Substitutions in a minibinder against a Vibrio PAS domain-containing protein

The target is a PAS domain-containing protein from Vibrio.

Target sequence: MMNKEPNNQLPSLQEFLDSLDEHVWLKDLNGVYVLCNKAVEQAWNKKKSHIVGSTDEQLFGAELAQKFIEADQWVVDQKRPLVTDRCSQLTSNEQQHWYETSKSPVYSTDGHTLLGVLGMTRDISRYRQLENQLNLTTQIFNHSREGDVITDAQANIISVNVAFSVIT

Starting binder sequence: MELEILLAVLLQQFIRAMLEFVRRRREEDGGRSIEEAIEEFANTPEARRKLDAMYEVLREFRRSRQ

This is the structural model for those sequences.
Amino acid sequence: MMNKEPNNQLPSLQEFLDSLDEHVWLKDLNGVYVLCNKAVEQAWNKKKSHIVGSTDEQLFGAELAQKFIEADQWVVDQKRPLVTDRCSQLTSNEQQHWYETSKSPVYSTDGHTLLGVLGMTRDISRYRQLENQLNLTTQIFNHSREGDVITDAQANIISVNVAFSVIT
Amino acid sequence: MELEILLAVLLQQFIRAMLEFVRRRREEDGGRSIEEAIEEFANTPEARRKLDAMYEVLREFRRSRQ
């Protein structure tokens, strides 16, 4: 109380990123990590000092890295975001968690120069729970959520909105 | 949802401005590391203003999630 200062302390970019629950990472054009936040360190069980400056192969081995490289290449080739979901069973109580990962190309302001690839991951378990309730109502007609490539052209909208309602 | 979208957009805009700055700065001075260029960008008035705006949106987003 008595040591209240004006807001002269300027938060660093890293401090802001570390305050987020979402995973945030940035790769340059050579696939080298430039920046990541604390959520990423915790999720990958690796220190930022090890992640930054490394490639996917150096961090995860060739097999898993190949999948990440292919996704990055798609994003670069299509010049639009890629949104995927995945189930993880890595909780201590073996409860399934669903994560949505968005990879976005970062272009210069004029739109002509690719600068890097930005990745963000968020927990969508609550959304998946609601989606499962809707699937029971709609007779579980559509079992392939990742097969709707047409919605990728609207990826910004899909990655923000509840994708189930947008798709139908 | 509106605030989550706004935060994501602001972050993408910040990262774009940062990477543009880093590219230009390293073209001007090839000896400058990426880390040095990022720190230089982060100290500009524009970067600090953008970062403050992102903090404000994050703060409001968290208040709205109760």

All structures and binding outcomes here are computed predictions, with no affinity measurements behind them.

The first design changes the binder's first helix: F to I at position 14, I to L at 15 and R to K at 16. F14 touches target L13, I15 meets target L26 and V106, and R16 lies along target V106 to S108, hydrogen bonding to the Y107 backbone. The design ranks far lower, with no reliable bound structure. Although conservative, the substitutions may together disturb a close fit.

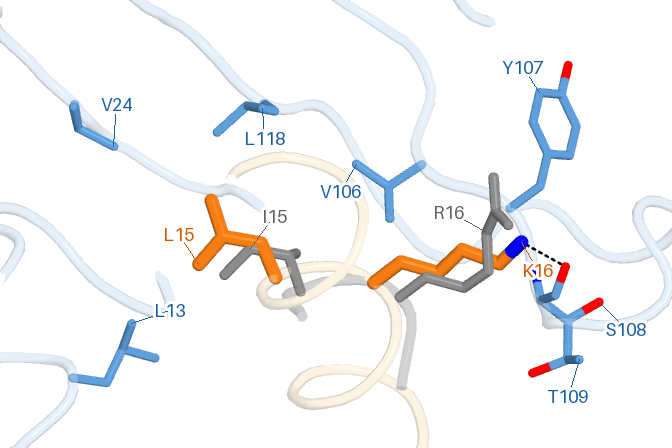
R to K at 16 and I to L at 15 near target V106, Y107 and L118, with old side chains gray, new ones orange and target residues blue. In every panel, a dashed line is a polar contact in that particular model; some don't hold up in repeat predictions, and the text doesn't count them.

The next design takes M to P at position 1, R to S at 16 and Y to F at 55. M1 has no stable contact, R16 lies along the target strand, and Y55 touches target P11 and F16, hydrogen bonding to the latter's backbone. The ranking is essentially unchanged. S16 keeps the Y107 bond and F55 meets target P11, E15 and F16, suggesting that neither the long arginine nor the tyrosine hydroxyl is essential. The starting sequence remains the working design.

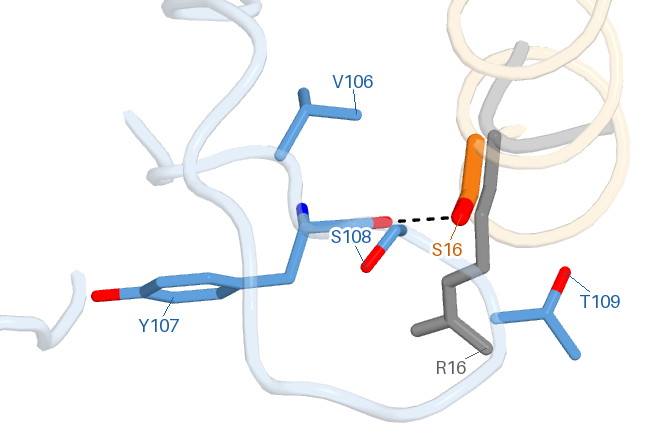
R to S at 16 beside target V106 to T109.

E to M at position 4 replaces a salt bridge partner of target R122, while L to Q at 19 alters a residue nestled against target L26, V106 and L115. The pair is predicted to impair binding severely. No dependable complex emerges, possibly because a polar amide suits that hydrophobic patch poorly.

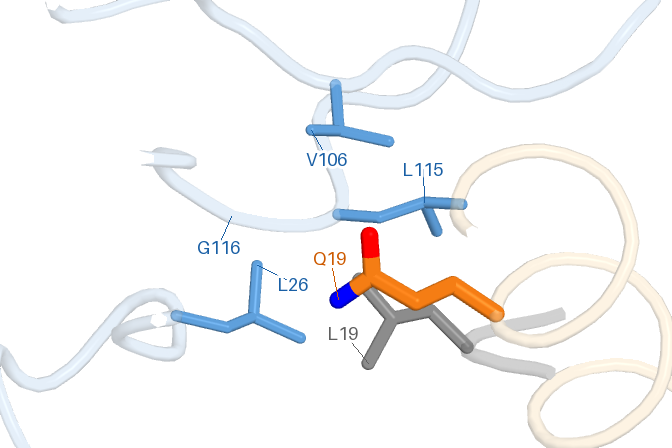
L to Q at 19 among target L26, V106 and L115.

Another design combines L to M at position 19, E to Y at 20, R to Y at 23 and L to W at 51. Binder L19, E20 and R23 all touch target L115, E20 hydrogen bonds to target T109, and L51 meets target S12, L13 and F16. It ranks far lower and cannot be placed with confidence. The large rings may crowd the interface.

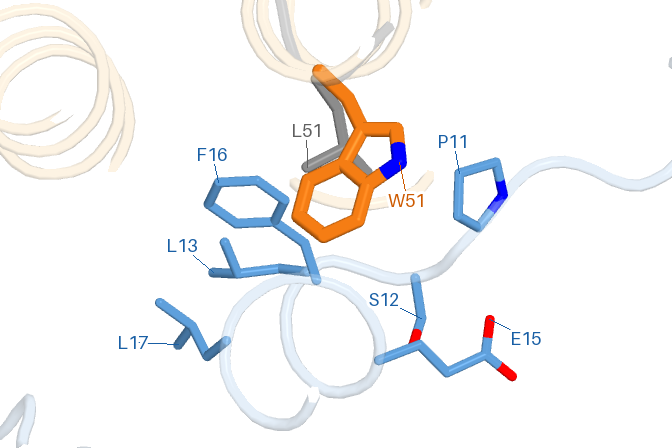
L to W at 51, overlaid on the earlier pose near target S12, L13 and F16.

R to K at position 16 returns with M to F at 18 and E to L at 20. R16 and E20 bond to target Y107 and T109, whereas M18 only grazes target L13 and L26. The predicted effect is strongly damaging, leaving the binding mode uncertain. Leucine's side chain cannot hydrogen bond to T109, which may contribute.

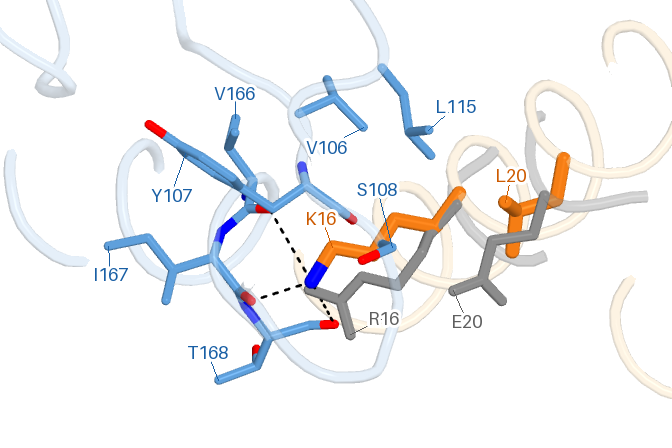
R to K at 16 and E to L at 20 near target Y107, S108 and L115.

R to L at position 16, E to Q at 20 and Y to L at 55 change residues that hydrogen bond to target Y107, T109 and F16, respectively. The modelled interaction gets much weaker, and no credible arrangement results. Glutamine can still hydrogen bond, so that ability at 20 seems insufficient to rescue this combination.

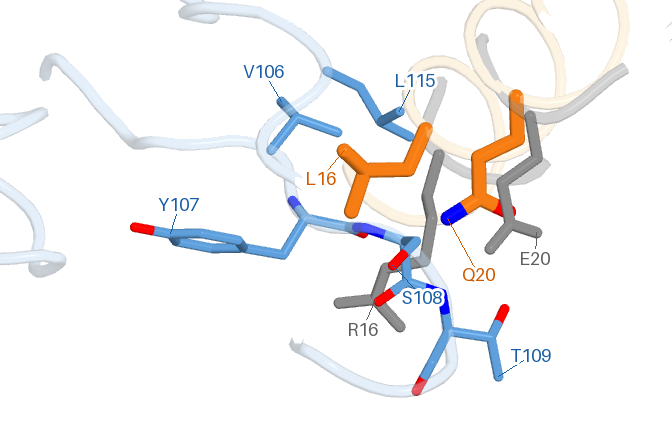
R to L at 16 and E to Q at 20, overlaid on the earlier pose beside target Y107 to T109.

The following design takes R to A at position 16, I to F at 34, L to F at 51 and R to H at 65. The original residues contact target Y107, V34, L13 and D21, respectively, the last through a salt bridge. It ranks far lower. Both phenylalanines retain their predecessors' partners, but A16 loses the backbone bond and H65 the salt bridge, so the polar losses are a plausible cause.

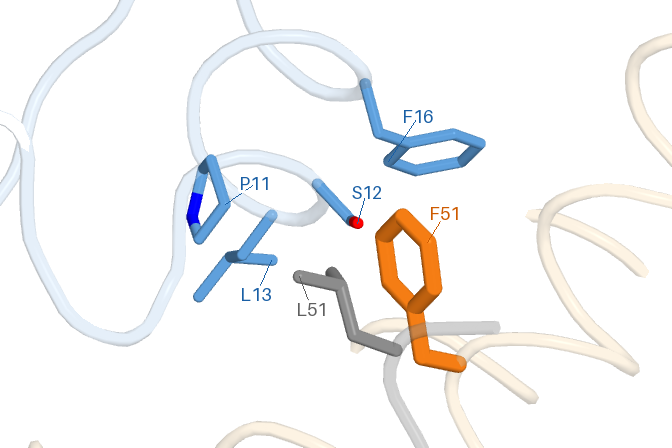
L to F at 51 against target S12, L13 and F16.

F to Q at position 14, E to I at 20 and R to Y at 65 alter the contacts with target L13, T109 and D21. Predicted binding is severely impaired, with no trustworthy complex. Each substitution removes potentially useful chemistry: a hydrophobic ring, a hydrogen bond acceptor and a positive charge.

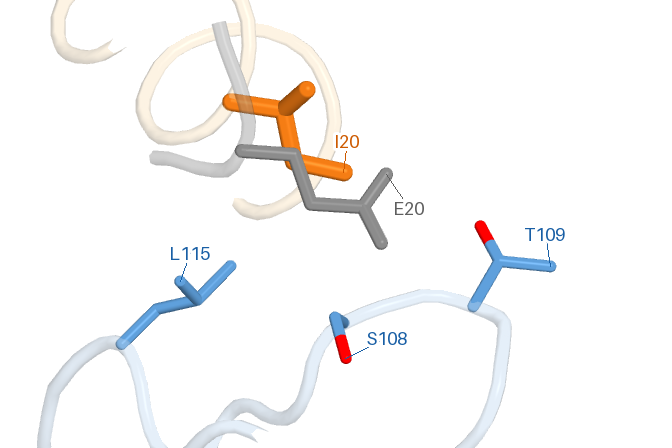
E to I at 20 beside target S108, T109 and L115.

Next come I to N at position 5, R to F at 48 and L to K at 51. I5 has no lasting contact, R48 touches target L10, and L51 rests against target L13 and F16. This set ranks far lower and yields no settled pose. A charge beside those hydrophobic residues may be costly.

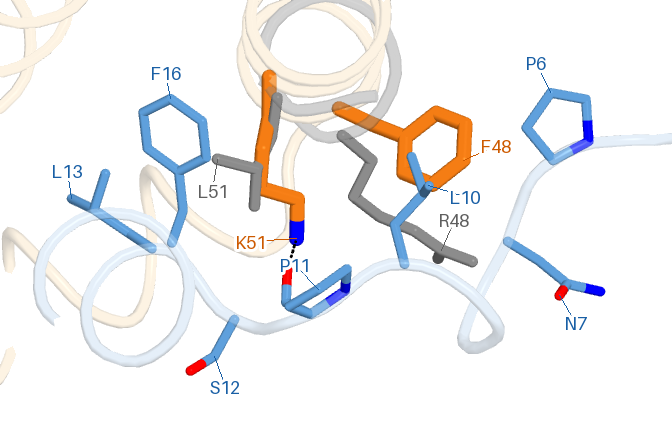
L to K at 51 and R to F at 48 near target L10, L13 and F16.

Q to H at position 12 accompanies R to Q at 62. Q12 touches target L118, and R62 hydrogen bonds to the target S19 backbone. The modelled interaction gets stronger, and this becomes the working design. H12 reaches target V106 as well as L118, while Q62 only brushes S19. The ring's broader packing may outweigh the lost bond, although neither substitution is tested alone.

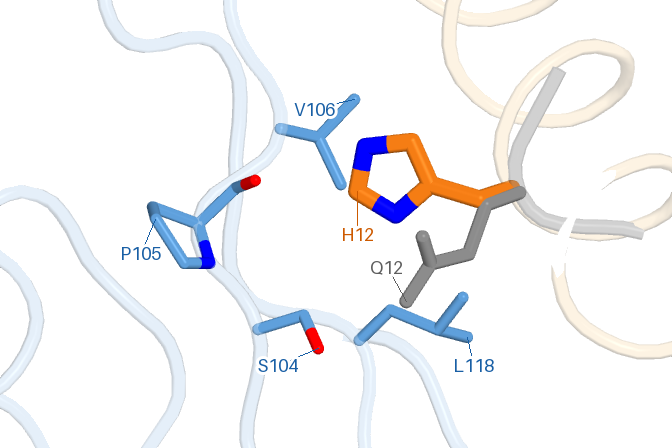
Q to H at 12 near target P105, V106 and L118.

L to R at position 11, H to W at 12 and L to F at 19 all affect the first helix. L11 meets target L17 and V24, H12 touches target V106 and L118, and L19 also adjoins V106. The design falls far below the working design, without a reliable placement. Added charge and bulk probably suit this hydrophobic surface poorly.

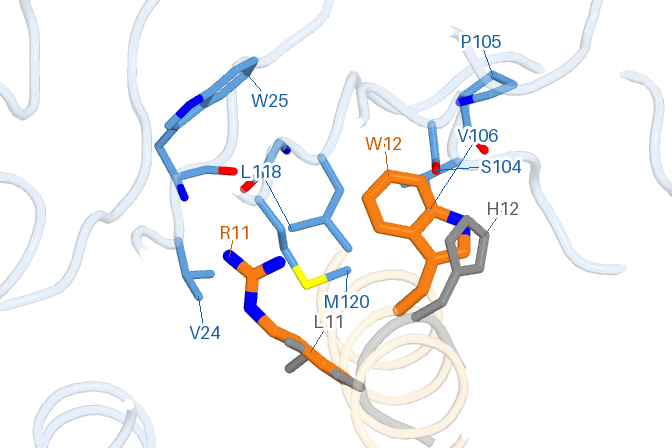
H to W at 12 and L to R at 11, overlaid on the earlier pose near target V24, V106 and L118.

A further design takes L to F at position 7, R to K at 16, L to R at 51 and Y to F at 55. Binder L7, L51 and Y55 all touch target F16, and R16 bonds to target Y107. These substitutions are predicted to be highly damaging, and the complex is unresolved. F55 is tolerated in an earlier design, so suspicion falls on the others.

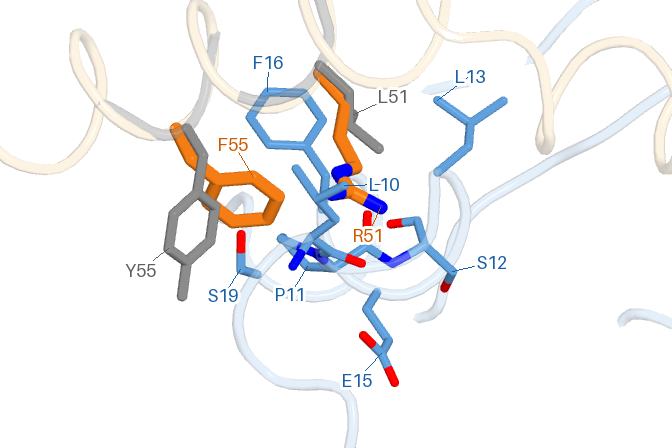
L to R at 51 and Y to F at 55, overlaid on the earlier pose near target L13 and F16.

E to D at position 2 and F to W at 61 change residues without stable contacts. They come with H to Q at 12 and I to V at 15, where both outgoing residues touch target V106 and L118. The design ranks lower. V15 keeps the same partners and W61 reaches target E22. Q12 bonds to the target P105 backbone but loses V106, consistent with a benefit from histidine.

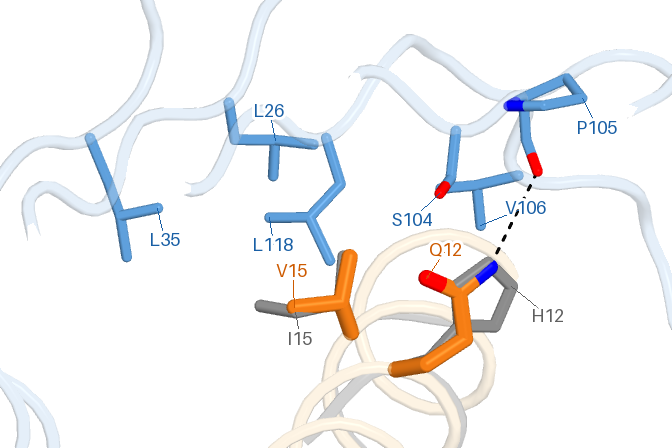
H to Q at 12 and I to V at 15 near target L26, V106 and L118.

I to Q at position 34, R to Q at 48 and Y to F at 55 follow. In the working design, I34 skims target D28 and V34, R48 has no persistent partner, and Y55 touches target F16. The combination is predicted to be advantageous and is carried forward. Q34 settles against target V34, Q48 meets target L10, and F55 spans target P11, E15 and F16. Wider packing may explain the gain, which cannot be assigned to one substitution.

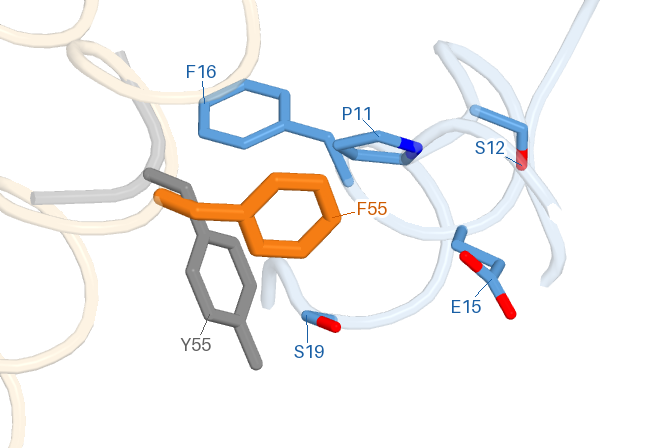
Y to F at 55 beside target P11, E15 and F16.

Another design takes E to L at position 4, L to F at 51, L to S at 58 and R to H at 65. E4 and R65 form salt bridges with target R122 and D21, L51 touches target S12 and L13, and L58 meets target F16. It ranks far lower. The binder shifts and both bridges disappear. F51 reaches target F16, but S58 and binder L7 lose it, suggesting that the added contact cannot offset the losses.

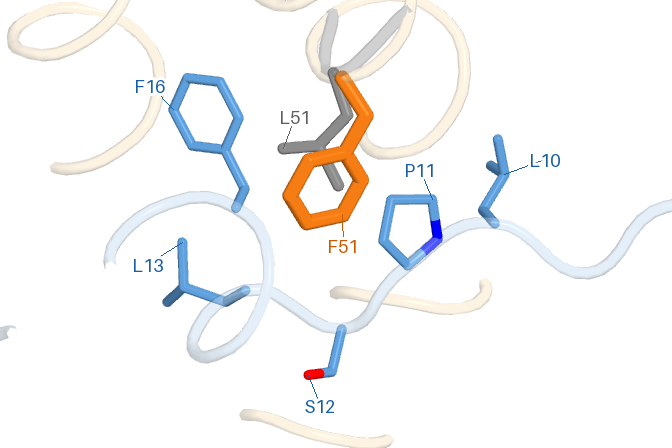
L to F at 51 near target L10, L13 and F16, with the old binder overlaid on the new pose.

E to S at position 2, R to S at 16, E to S at 20 and F to L at 61 all shorten side chains. E2 and F61 lack stable contacts, while R16 and E20 bond to target Y107 and T109. The design is predicted to improve binding and is adopted. S16 and S20 keep those backbone bonds, H12 gains one to target P105, and R65 adds a salt bridge to target E22, although E4 loses its bridge to target R122. Small polar residues may let the helix sit more comfortably against the target.

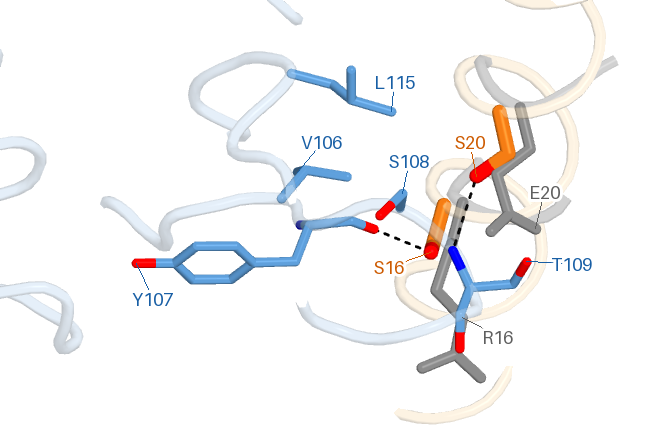
R to S at 16 and E to S at 20 along target Y107 to T109.

This last design is the best overall, ranking far above the start with a confidently predicted interface.

Final binder sequence: MSLEILLAVLLHQFISAMLSFVRRRREEDGGRSQEEAIEEFANTPEAQRKLDAMFEVLRELQRSRQ

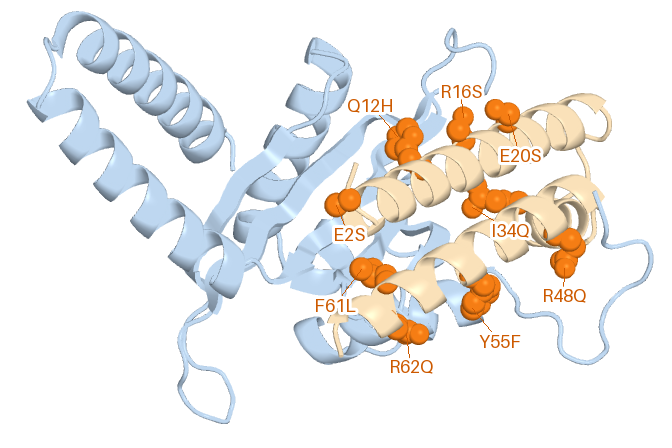
The final complex, with the target pale blue, the binder pale orange and side chains that differ from the start as orange spheres.

The predictions favor a hydrophobic first helix, with binder L11, I15 and L19 covering target L17, V24, L26, V106, L115 and M120, and F14 against target L13. Beside these, they favor histidine at 12 and serines at 16 and 20, which hydrogen bond to the target backbone at P105, Y107 and T109. Binder L7, M54, F55 and L58 surround target F16, L51 meets target L13, and a positive R65 pairs with target D21 and E22. Though the evidence comes only from combined substitutions, the predictions argue against charge at 11 or 51, aromatic rings at 19 or 51, lysine at 16, hydrophobic replacements at 16 or 20, and removing the charge at 65.